# Nanobody variants against a bacterial glycogen-binding domain protein

Target sequence: MSATAVKRKRVKFELNADEDNTVYVAGSFNDWNPKKNKLKFKDGIFATSVLLPRGRYEYKFVVNDTWCVDPDCEEWAPNEMGSLNSIKTVE

Starting nanobody sequence: QLQLVESGGGLVQAGGSMRLSCAASGSVIVFIEGWHRQAPGKQRELVAAISRKGTYYDDSVKGRFTISRDNTKNTVYLQMNSLKVEDTAVYYCARGPDGFGPSDYWGQGTQVTVSS

This is the structural model for those sequences.
């Protein structure tokens, strides 16, 4: 029964940055792959959506190959590299 | 380039208070700002951080330290209350995109000494 479907929600990631940038999001949901989930620039902001089941996900943005926190997230967790990961909770 | 200047350190008795300041000059995209400290013989550790939406505190300083920002002065503050001898360290501010990684900018540090 529970093995047949997992409910997923559309989760939006947004970053305000200049149009000249290349922006990806990487996190626990995509094996920290900095080349898998590219954000598209539209109407002055970079954005993408990812379908995710309920859970707690850590992530960063990758802007022109530079790893960045999400400046608009409300929650962070320290990581083993002495930095912080942003937290997205999908309820 | 971004330059960070810490100030406000010095000598204080245990139980006292001190406020550190980190003024920035220059223009850079800043996603997160904060303070690390390094005690003699120990590794540098994250103390507190602030972004547009929230704050983070290490458990050893929760309830005693408060991080804040004055956007008009481009300055981040660390208010340290109820200081303990174990808070003695060099305090470094940092700013940048990645929250104290190699891509961030670091100040030169300010000494805080808490005497009994």
């Amino acid at each position: 029964m529970s093995a047949t479907a997992v409910k997923r929600k559309r989760v939006k990631f947004e970053l305000n940055a200049d149009e000249d940038n290349t922006v990806y999001v990487a996190g626990s949901f995509n094996d920290w792959n900095p080349k898998k989930n590219k954000l598209k620039f539209k109407d002055g902001i970079f954005a993408t959506s990812v379908l995710l089941p309920r859970g707690r996900y850590e992530y960063k943005f990758v802007v022109n190959d530079t790893w960045c926190v999400d400046p608009d997230c409300e929650e962070w967790a320290p990581n083993e590299m002495g930095s912080l990961n942003s937290i997205k909770t999908v309820e | 380039q971004l330059q960070l200047v810490e100030s406000g350190g010095g000598l204080v008795q245990a139980g006292g208070s001190m406020r550190l300041s980190c003024a920035a000059s220059g223009s850079v995209i800043v996603f997160i700002e904060g303070w690390h400290r390094q005690a003699p013989g120990k590794q540098r550790e994250l103390v507190a951080a602030i972004s547009r939406k929230g704050t983070y505190y290490d458990d050893s300083v929760k309830g005693r330290f408060t991080i804040s920002r004055d956007n008009t002065k481009n300055t981040v503050y660390l208010q340290m209350n109820s200081l303990k001898v174990e808070d003695t360290a060099v305090y470094y501010c940092a700013r940048g995109p990645d929250g104290f990684g190699p891509s961030d900018y670091w100040g030169q540090g300010t000494q805080v000494t808490v005497s009994s």

The target is a bacterial AMP-activated protein kinase glycogen-binding domain-containing protein, or possibly one domain of it. All structures and binding outcomes here are computed, not measured. Residues are numbered sequentially along each chain, without an antibody scheme.

The site on the target combines strand residues, including Lys60, Trp67, Cys68, Trp76 and Leu84, with loop residues such as Val69, Pro71, Asp72 and Glu74. The nanobody's CDR1 covers nonpolar surface around target Val69, CDR2 meets the acidic loop and Trp76, and CDR3 runs along Trp67 to Val69 and reaches Lys60. Framework Leu46 rests on target Leu84.

Each variant makes its swaps in the incumbent, the best design so far, and is compared with it.

## Pro97Lys

Binder Pro97, in CDR3, lies against target Cys68 and shares a backbone hydrogen bond with Val69. Carrying Pro97Lys, the nanobody is predicted to bind better than the start, and it becomes the incumbent. Lysine keeps the backbone bond and loses the Cys68 contact, so the contacts do not explain the gain.

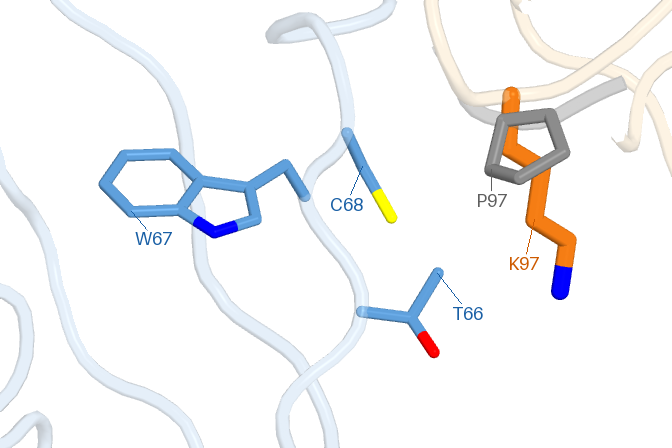
Pro97Lys near target Thr66, Trp67 and Cys68, with the old side chain gray, the new one orange and target residues blue. Dashes in these pictures mark polar contacts in a single prediction; the description keeps to bonds found in a majority of the models.

## Asp98Trp

Binder Asp98, in CDR3, makes a salt bridge and a backbone hydrogen bond to target Lys60 and touches Trp67. Asp98Trp appears to impair predicted binding severely, and the incumbent stays. The variant cannot be placed reliably on the target. Losing the charge that pairs with Lys60 is a likely cause, perhaps compounded by the bulky ring.

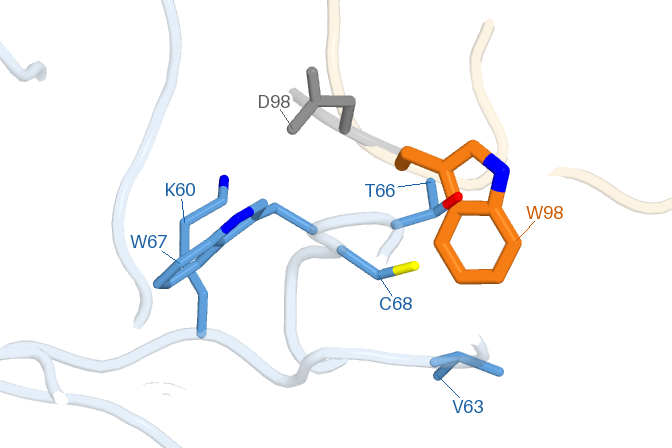
Asp98Trp laid onto the earlier design's pose, near target Lys60, Trp67 and Cys68.

## Ile32Leu + Lys53Asp

Binder Ile32, in CDR1, touches target Trp76 and Leu84, while Lys53, in CDR2, lies along target Asp72, Cys73 and Glu74. This variant is a drop, predicted to bind worse. Leu32 keeps both contacts and adds target Val69, but Asp53 puts a negative charge beside target Asp72. Repulsion is a plausible cause, although neither swap is tested alone.

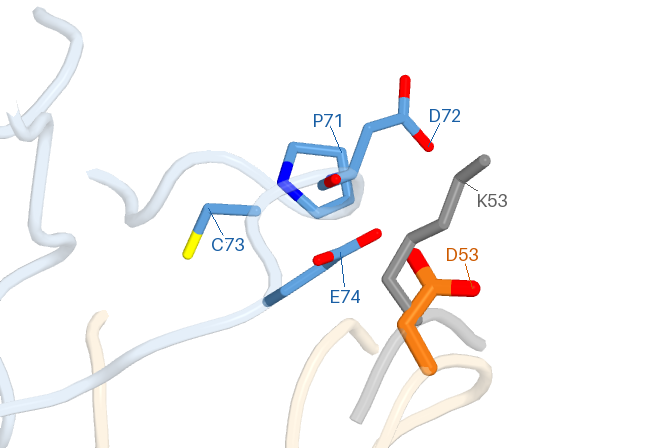
Lys53Asp beside target Pro71, Asp72, Cys73 and Glu74.

## Gly54Ala

Binder Gly54, in CDR2, only grazes target Glu74. Gly54Ala probably improves binding, as modelled, and is carried forward. Alanine settles against target Glu74 and Trp76, while binder Lys53 gives up its Glu74 contact. The methyl group seems to fill a small gap, and it may also make the loop less flexible.

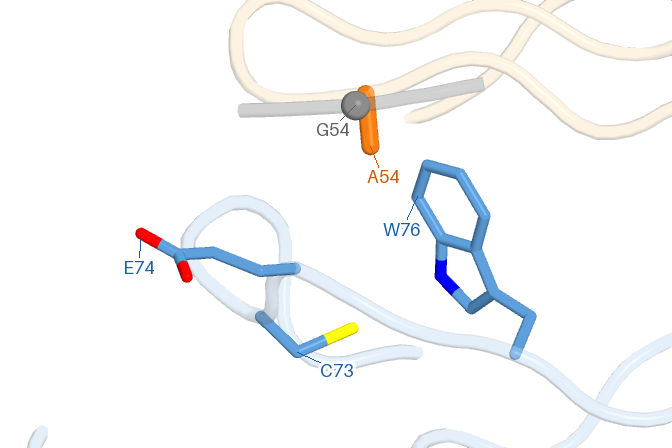
Gly54Ala beside target Cys73, Glu74 and Trp76.

## Phe31Asn

Binder Phe31, in CDR1, covers target Leu15, Cys68, Val69 and Pro71. With Phe31Asn, predicted binding is weaker than the incumbent's. Asparagine retains only Pro71 of those packing partners and hydrogen-bonds to the Val69 backbone, while binder Lys97 picks up target Cys68. A polar bond is apparently poor compensation for a ring that buries a whole nonpolar patch.

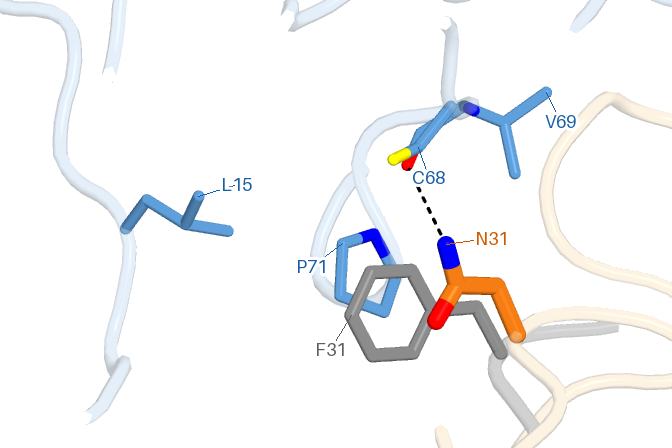
Phe31Asn among target Leu15, Cys68, Val69 and Pro71.

## Lys97Gln

In the incumbent, binder Lys97 holds target Val69 through a backbone hydrogen bond. Lys97Gln appears to impair modelled binding, so lysine stays. Glutamine makes the same bond, which leaves the loss unexplained by contacts. Lysine's longer hydrocarbon stem or its charge could matter.

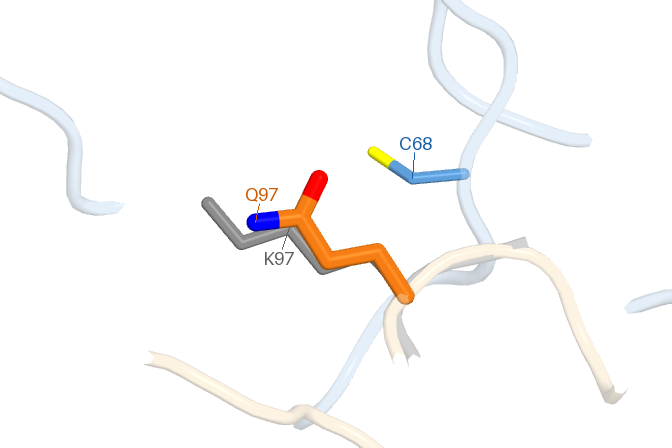
Lys97Gln next to target Cys68.

## Lys97Asp + Phe100Gly

Both positions are in CDR3, where Lys97 bonds to the backbone of target Val69 and Phe100 leans on target Leu84. The variant is dropped, with weaker computed binding. Asp97 keeps the bond and touches target Cys68, but Gly100 merely brushes target Gly82 and Ser83.

Elsewhere, binder Phe31 loses target Cys68, and binder Asp98 loses its backbone bond to target Lys60 and its contact with Trp67. Together the swaps seem to loosen the surrounding interface.

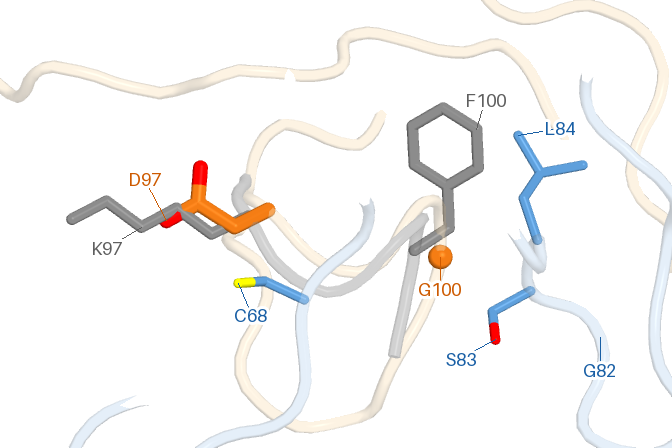
Lys97Asp + Phe100Gly with target Cys68, Gly82, Ser83 and Leu84.

## Tyr56Trp + Phe100Thr

Binder Tyr56, in CDR2, touches target Pro78, and binder Phe100 touches target Leu84. Going by the prediction, Tyr56Trp + Phe100Thr probably improves binding, and both swaps join the incumbent.

Trp56 spans target Trp76, Pro78 and Leu84, while Thr100 sits against target Ser83 and hydrogen-bonds to it. Binder Asp98 also gains a bond to Ser83, and binder Lys97 meets target Cys68. The backbone bonds from binder Asp98 to target Lys60 and from binder Gly99 to target Leu84 disappear. Broader nonpolar coverage, the new polar contacts or both could account for the gain.

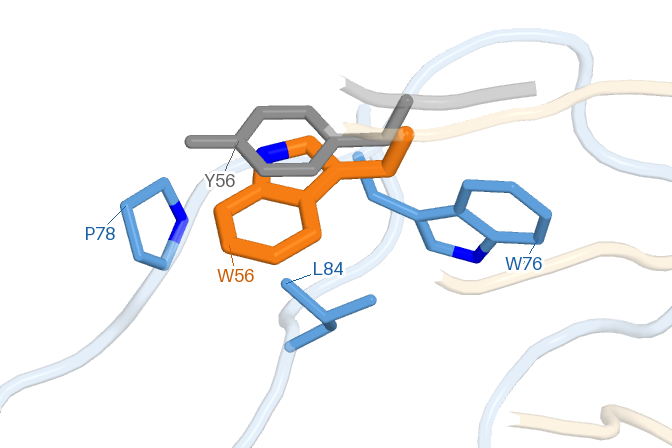
Tyr56Trp against target Trp76, Pro78 and Leu84.

## Lys97Ser

Binder Lys97 now touches target Cys68 as well as bonding to Val69. Carrying Lys97Ser, the nanobody is expected to bind less well than the incumbent. Serine keeps both contacts and adds a hydrogen bond to the backbone of target Trp67, but binder Phe31 comes off target Val69. The added bond may not repay the lost nonpolar surface.

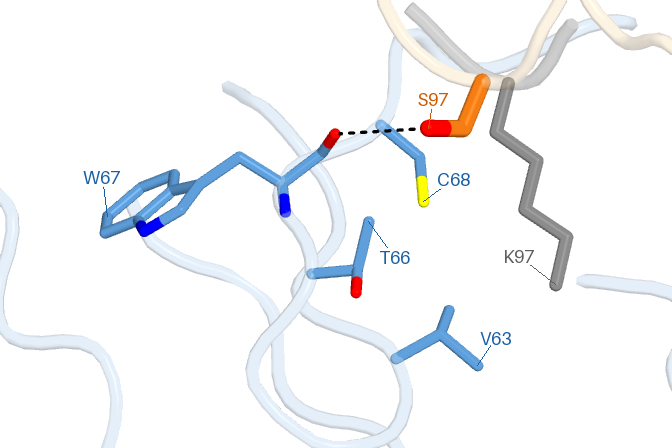
Lys97Ser near target Val63, Thr66, Trp67 and Cys68.

## Arg52Ser

Binder Arg52, in CDR2, rests on target Pro71 and forms a salt bridge with Asp72. Arg52Ser appears to have essentially no effect on predicted binding, and arginine stays. Serine only skims Pro71, and the bridge is gone. That charge pair probably contributes little, as is common where water competes for both partners.

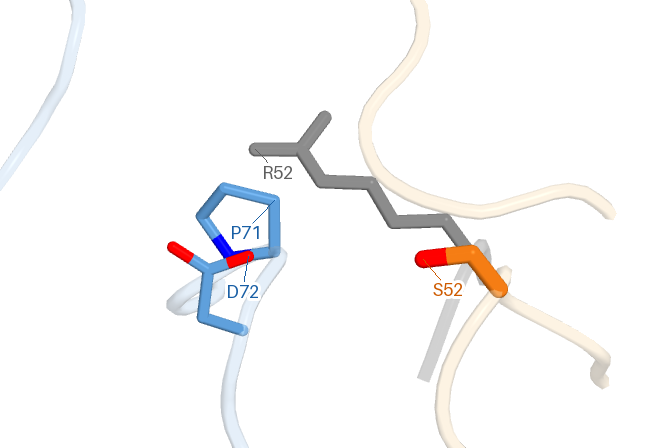
Arg52Ser beside target Pro71 and Asp72.

## Gly99Phe + Ser103Glu

In CDR3, Gly99 has no lasting contact with the target, and Ser103 just reaches target Thr66. This variant is a keeper, predicted to bind better, and becomes the incumbent.

Glu103 lies against Thr66 and hydrogen-bonds to it, whereas Phe99 still finds no steady partner. Binder Lys97 gains packing with target Thr66, and binder Asp98 with target Lys60 and Cys68. Target Ser83 loses its contacts with binder Thr100 and a hydrogen bond from Asp98. Glutamate's reach is the most visible explanation, but Phe99 could help by shaping the loop.

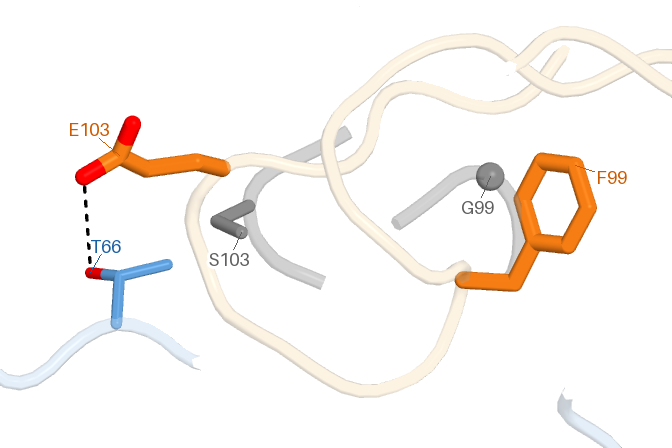
Gly99Phe + Ser103Glu with target Thr66.

## Thr55Tyr + Lys97Phe

Binder Thr55, in CDR2, grazes target Trp76, and binder Lys97 lies across target Thr66 and Cys68 while bonding to Val69. The pair probably makes no difference to computed binding and is not adopted.

Tyr55 remains marginal, and Phe97 reproduces lysine's contacts. Binder Phe31 loses target Val69, Asp98 loses its packing with target Lys60, and Glu103 loses its bond to target Thr66. A large nonpolar side chain may be able to stand in for lysine, though Tyr55 could be masking a cost.

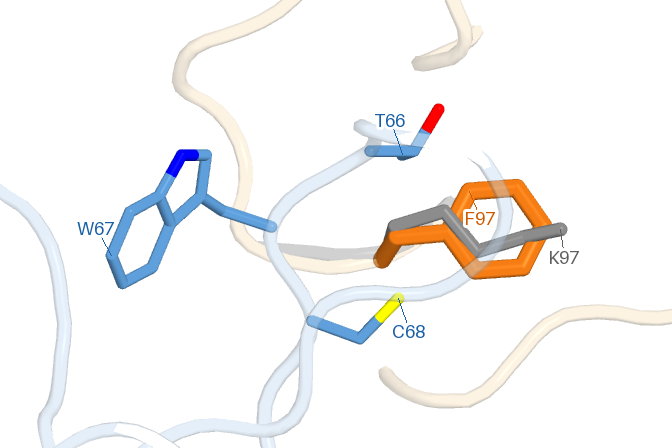
Lys97Phe near target Thr66, Trp67 and Cys68.

## Trp56Tyr + Lys97Gly

Binder Trp56 covers target Trp76, Pro78 and Leu84, and binder Lys97 covers target Thr66 and Cys68. With both swaps, modelled binding falls below the incumbent's.

Tyr56 reaches the same residues as tryptophan, but Gly97 keeps only the backbone bond to target Val69. Binder Phe31 trades target Val69 for Val63, binder Arg52 gains a backbone bond to target Pro71, and binder Glu103 loses its bond to target Thr66. Removing the side chain at 97 is a likely cost, although the smaller ring at 56 may share responsibility.

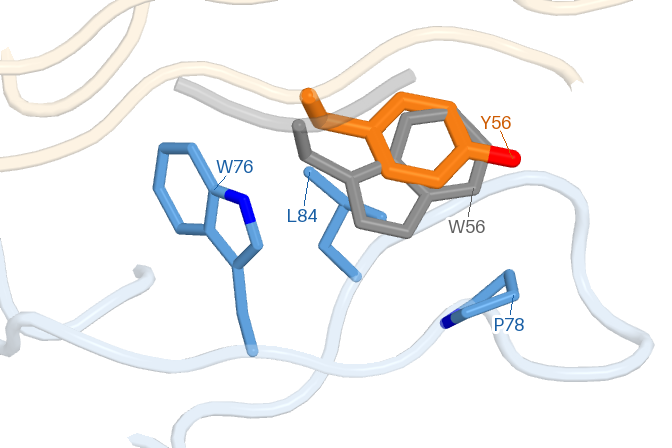
Trp56Tyr against target Trp76, Pro78 and Leu84.

## Arg52His + Lys53Trp

Binder Arg52 touches target Pro71 and pairs with Asp72, which binder Lys53 also contacts. Arg52His + Lys53Trp appears to impair predicted binding and is set aside.

His52 scarcely reaches Pro71, while Trp53 stays against Asp72. In CDR3, Lys97 and Asp98 lose packing with target Thr66 and Lys60 respectively, and Glu103 loses its Thr66 bond. Since serine is tolerated at 52, the missing salt bridge alone is an unlikely cause. The new rings may instead shift how the nanobody sits.

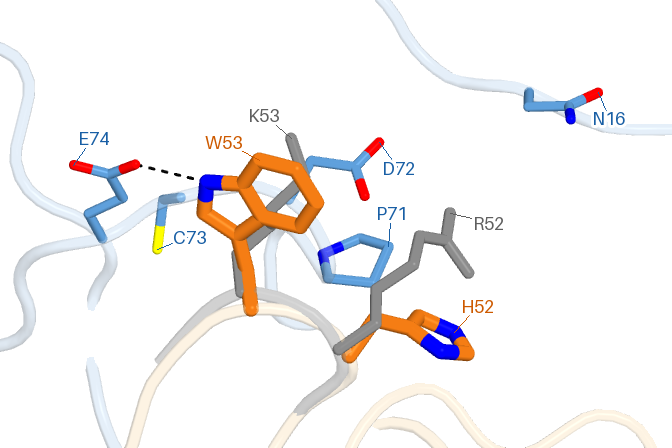
Arg52His + Lys53Trp near target Asn16, Pro71, Asp72 and Glu74.

## Ser51Asn

Binder Ser51, in CDR2, hydrogen-bonds to the backbone of target Pro71 and touches Trp76. The Ser51Asn variant brings no clear predicted gain or loss, so serine stays.

Asparagine bonds to the target backbone at Asp70, Pro71 and Cys73 and lies against Pro71 and Trp76, while binder Arg52 adds a backbone bond to Pro71. However, binder Ile32 and Ala54 lose target Trp76, and binder Phe31 loses target Val69. The polar gains and nonpolar losses plausibly cancel.

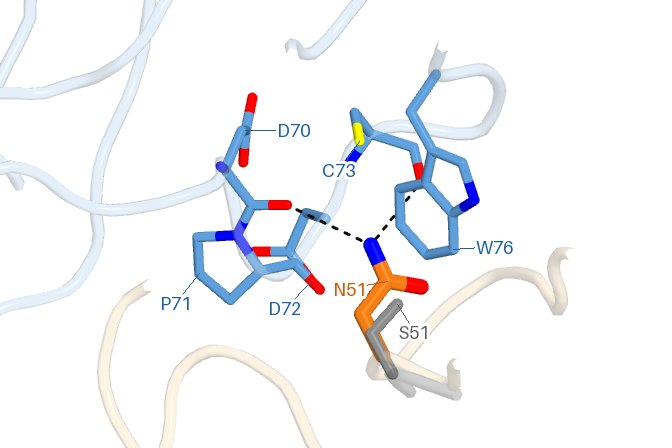
Ser51Asn among target Asp70, Pro71, Cys73 and Trp76.

## Asp98His

Binder Asp98 forms its salt bridge with target Lys60, fits against Lys60, Trp67 and Cys68, and bonds through its backbone to Ser83. Asp98His probably impairs binding, by a large computed margin, and is rejected. Histidine keeps the Trp67 and Ser83 contacts and adds a bond to the Trp67 backbone, but no longer engages Lys60 or Cys68. Both swaps tried here remove the acid and fare far worse, suggesting that this salt bridge is an anchor.

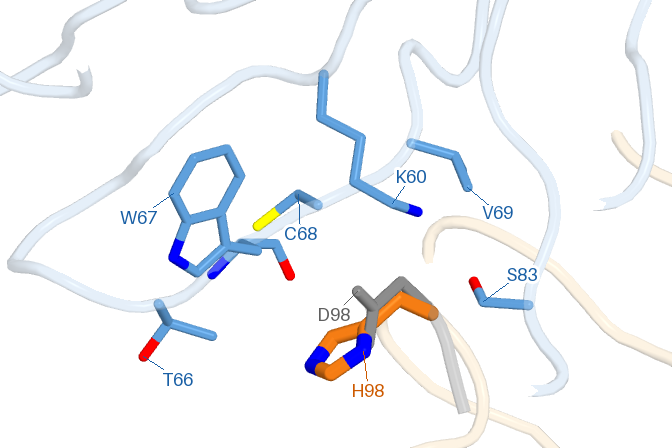
Asp98His with target Lys60, Trp67, Cys68 and Ser83.

## Glu103Asp

Binder Glu103 touches target Thr66 and hydrogen-bonds to it. Carrying Glu103Asp, the nanobody is about level with the incumbent in predicted binding, and glutamate stays. The shorter aspartate hardly reaches Thr66. That bond therefore seems dispensable, which cautions against crediting it for the gain from Gly99Phe + Ser103Glu.

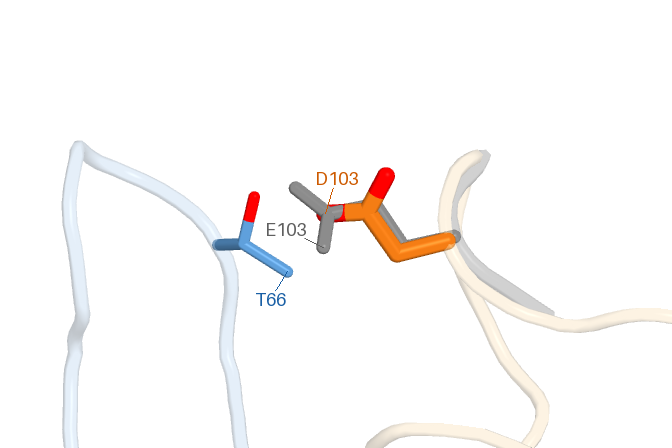
Glu103Asp next to target Thr66.

## Lys53Tyr + Trp56Leu

Binder Lys53 touches target Asp72, and binder Trp56 spans target Trp76, Pro78 and Leu84. The pair appears to leave modelled binding about unchanged, and the incumbent stands.

Tyr53 reaches target Asp72 and Glu74, and Leu56 keeps tryptophan's partners. Binder Ala49 and Thr100 gain contact with target Trp76 and Ser83 respectively. Binder Arg52 loses its salt bridge, and Asp98 its packing with target Lys60. Leucine may cover this patch adequately, unless Tyr53 is making up a deficit.

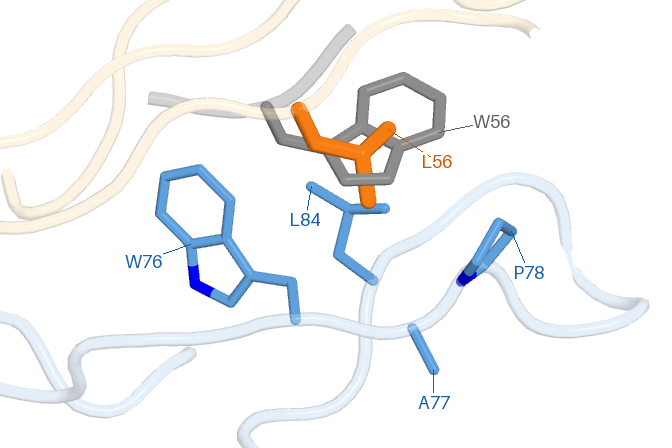
Trp56Leu against target Trp76, Ala77, Pro78 and Leu84.

## Trp56Val

Binder Trp56 again starts out across target Trp76, Pro78 and Leu84. Trp56Val probably weakens binding, according to the prediction, and is not kept. Valine holds Trp76 and Leu84 but misses Pro78. Binder Ala54 also loses target Trp76, and Asp98 its packing with target Lys60. Valine is likely too short to bridge the patch.

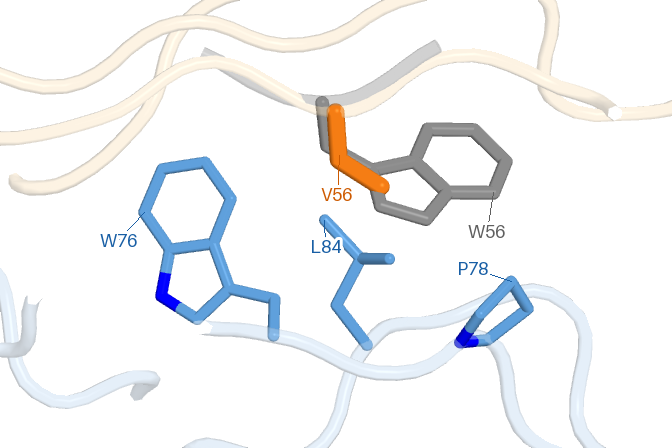
Trp56Val against target Trp76, Pro78 and Leu84.

## Gly54Ala + Tyr56Trp + Pro97Lys + Gly99Phe + Phe100Thr + Ser103Glu

The best design overall carries these six swaps. It is predicted to bind far better than the start, and its interface is modelled with confidence.

Final sequence: QLQLVESGGGLVQAGGSMRLSCAASGSVIVFIEGWHRQAPGKQRELVAAISRKATWYDDSVKGRFTISRDNTKNTVYLQMNSLKVEDTAVYYCARGKDFTGPEDYWGQGTQVTVSS

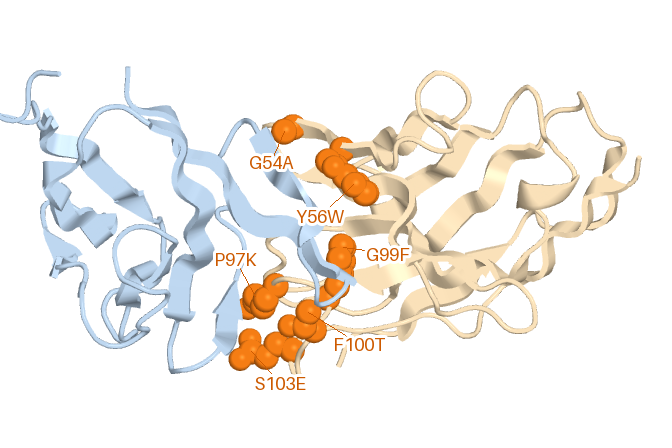
The whole final complex, with the target pale blue, the binder pale orange and side chains that differ from the start as orange spheres.

## What this target wants from a binder

The predictions most strongly favor aspartate at binder position 98, facing target Lys60. They also favor nonpolar coverage: phenylalanine at 31 over target Leu15, Cys68, Val69 and Pro71, alanine at 54 against target Trp76, and a side chain at 56 that spans target Trp76, Pro78 and Leu84. Tryptophan serves there, and leucine holds level alongside Lys53Tyr.

Binder position 97 bonds to the backbone of target Val69 with every residue tried, yet its side chain matters. Lysine is favored over proline, glutamine and serine, and phenylalanine is tolerated in a paired swap. Phe99, Thr100 and Glu103 belong to favored combinations, but their separate contributions are unresolved.

The predictions argue against removing the acid at 98, shrinking 56 to valine and, less certainly, placing an acid at 53 beside target Asp72. The salt bridge from binder Arg52 and the hydrogen bond from Glu103 look optional. Extra hydrogen bonds at 31, 51 or 97 bring no predicted benefit when they come at the expense of nonpolar packing.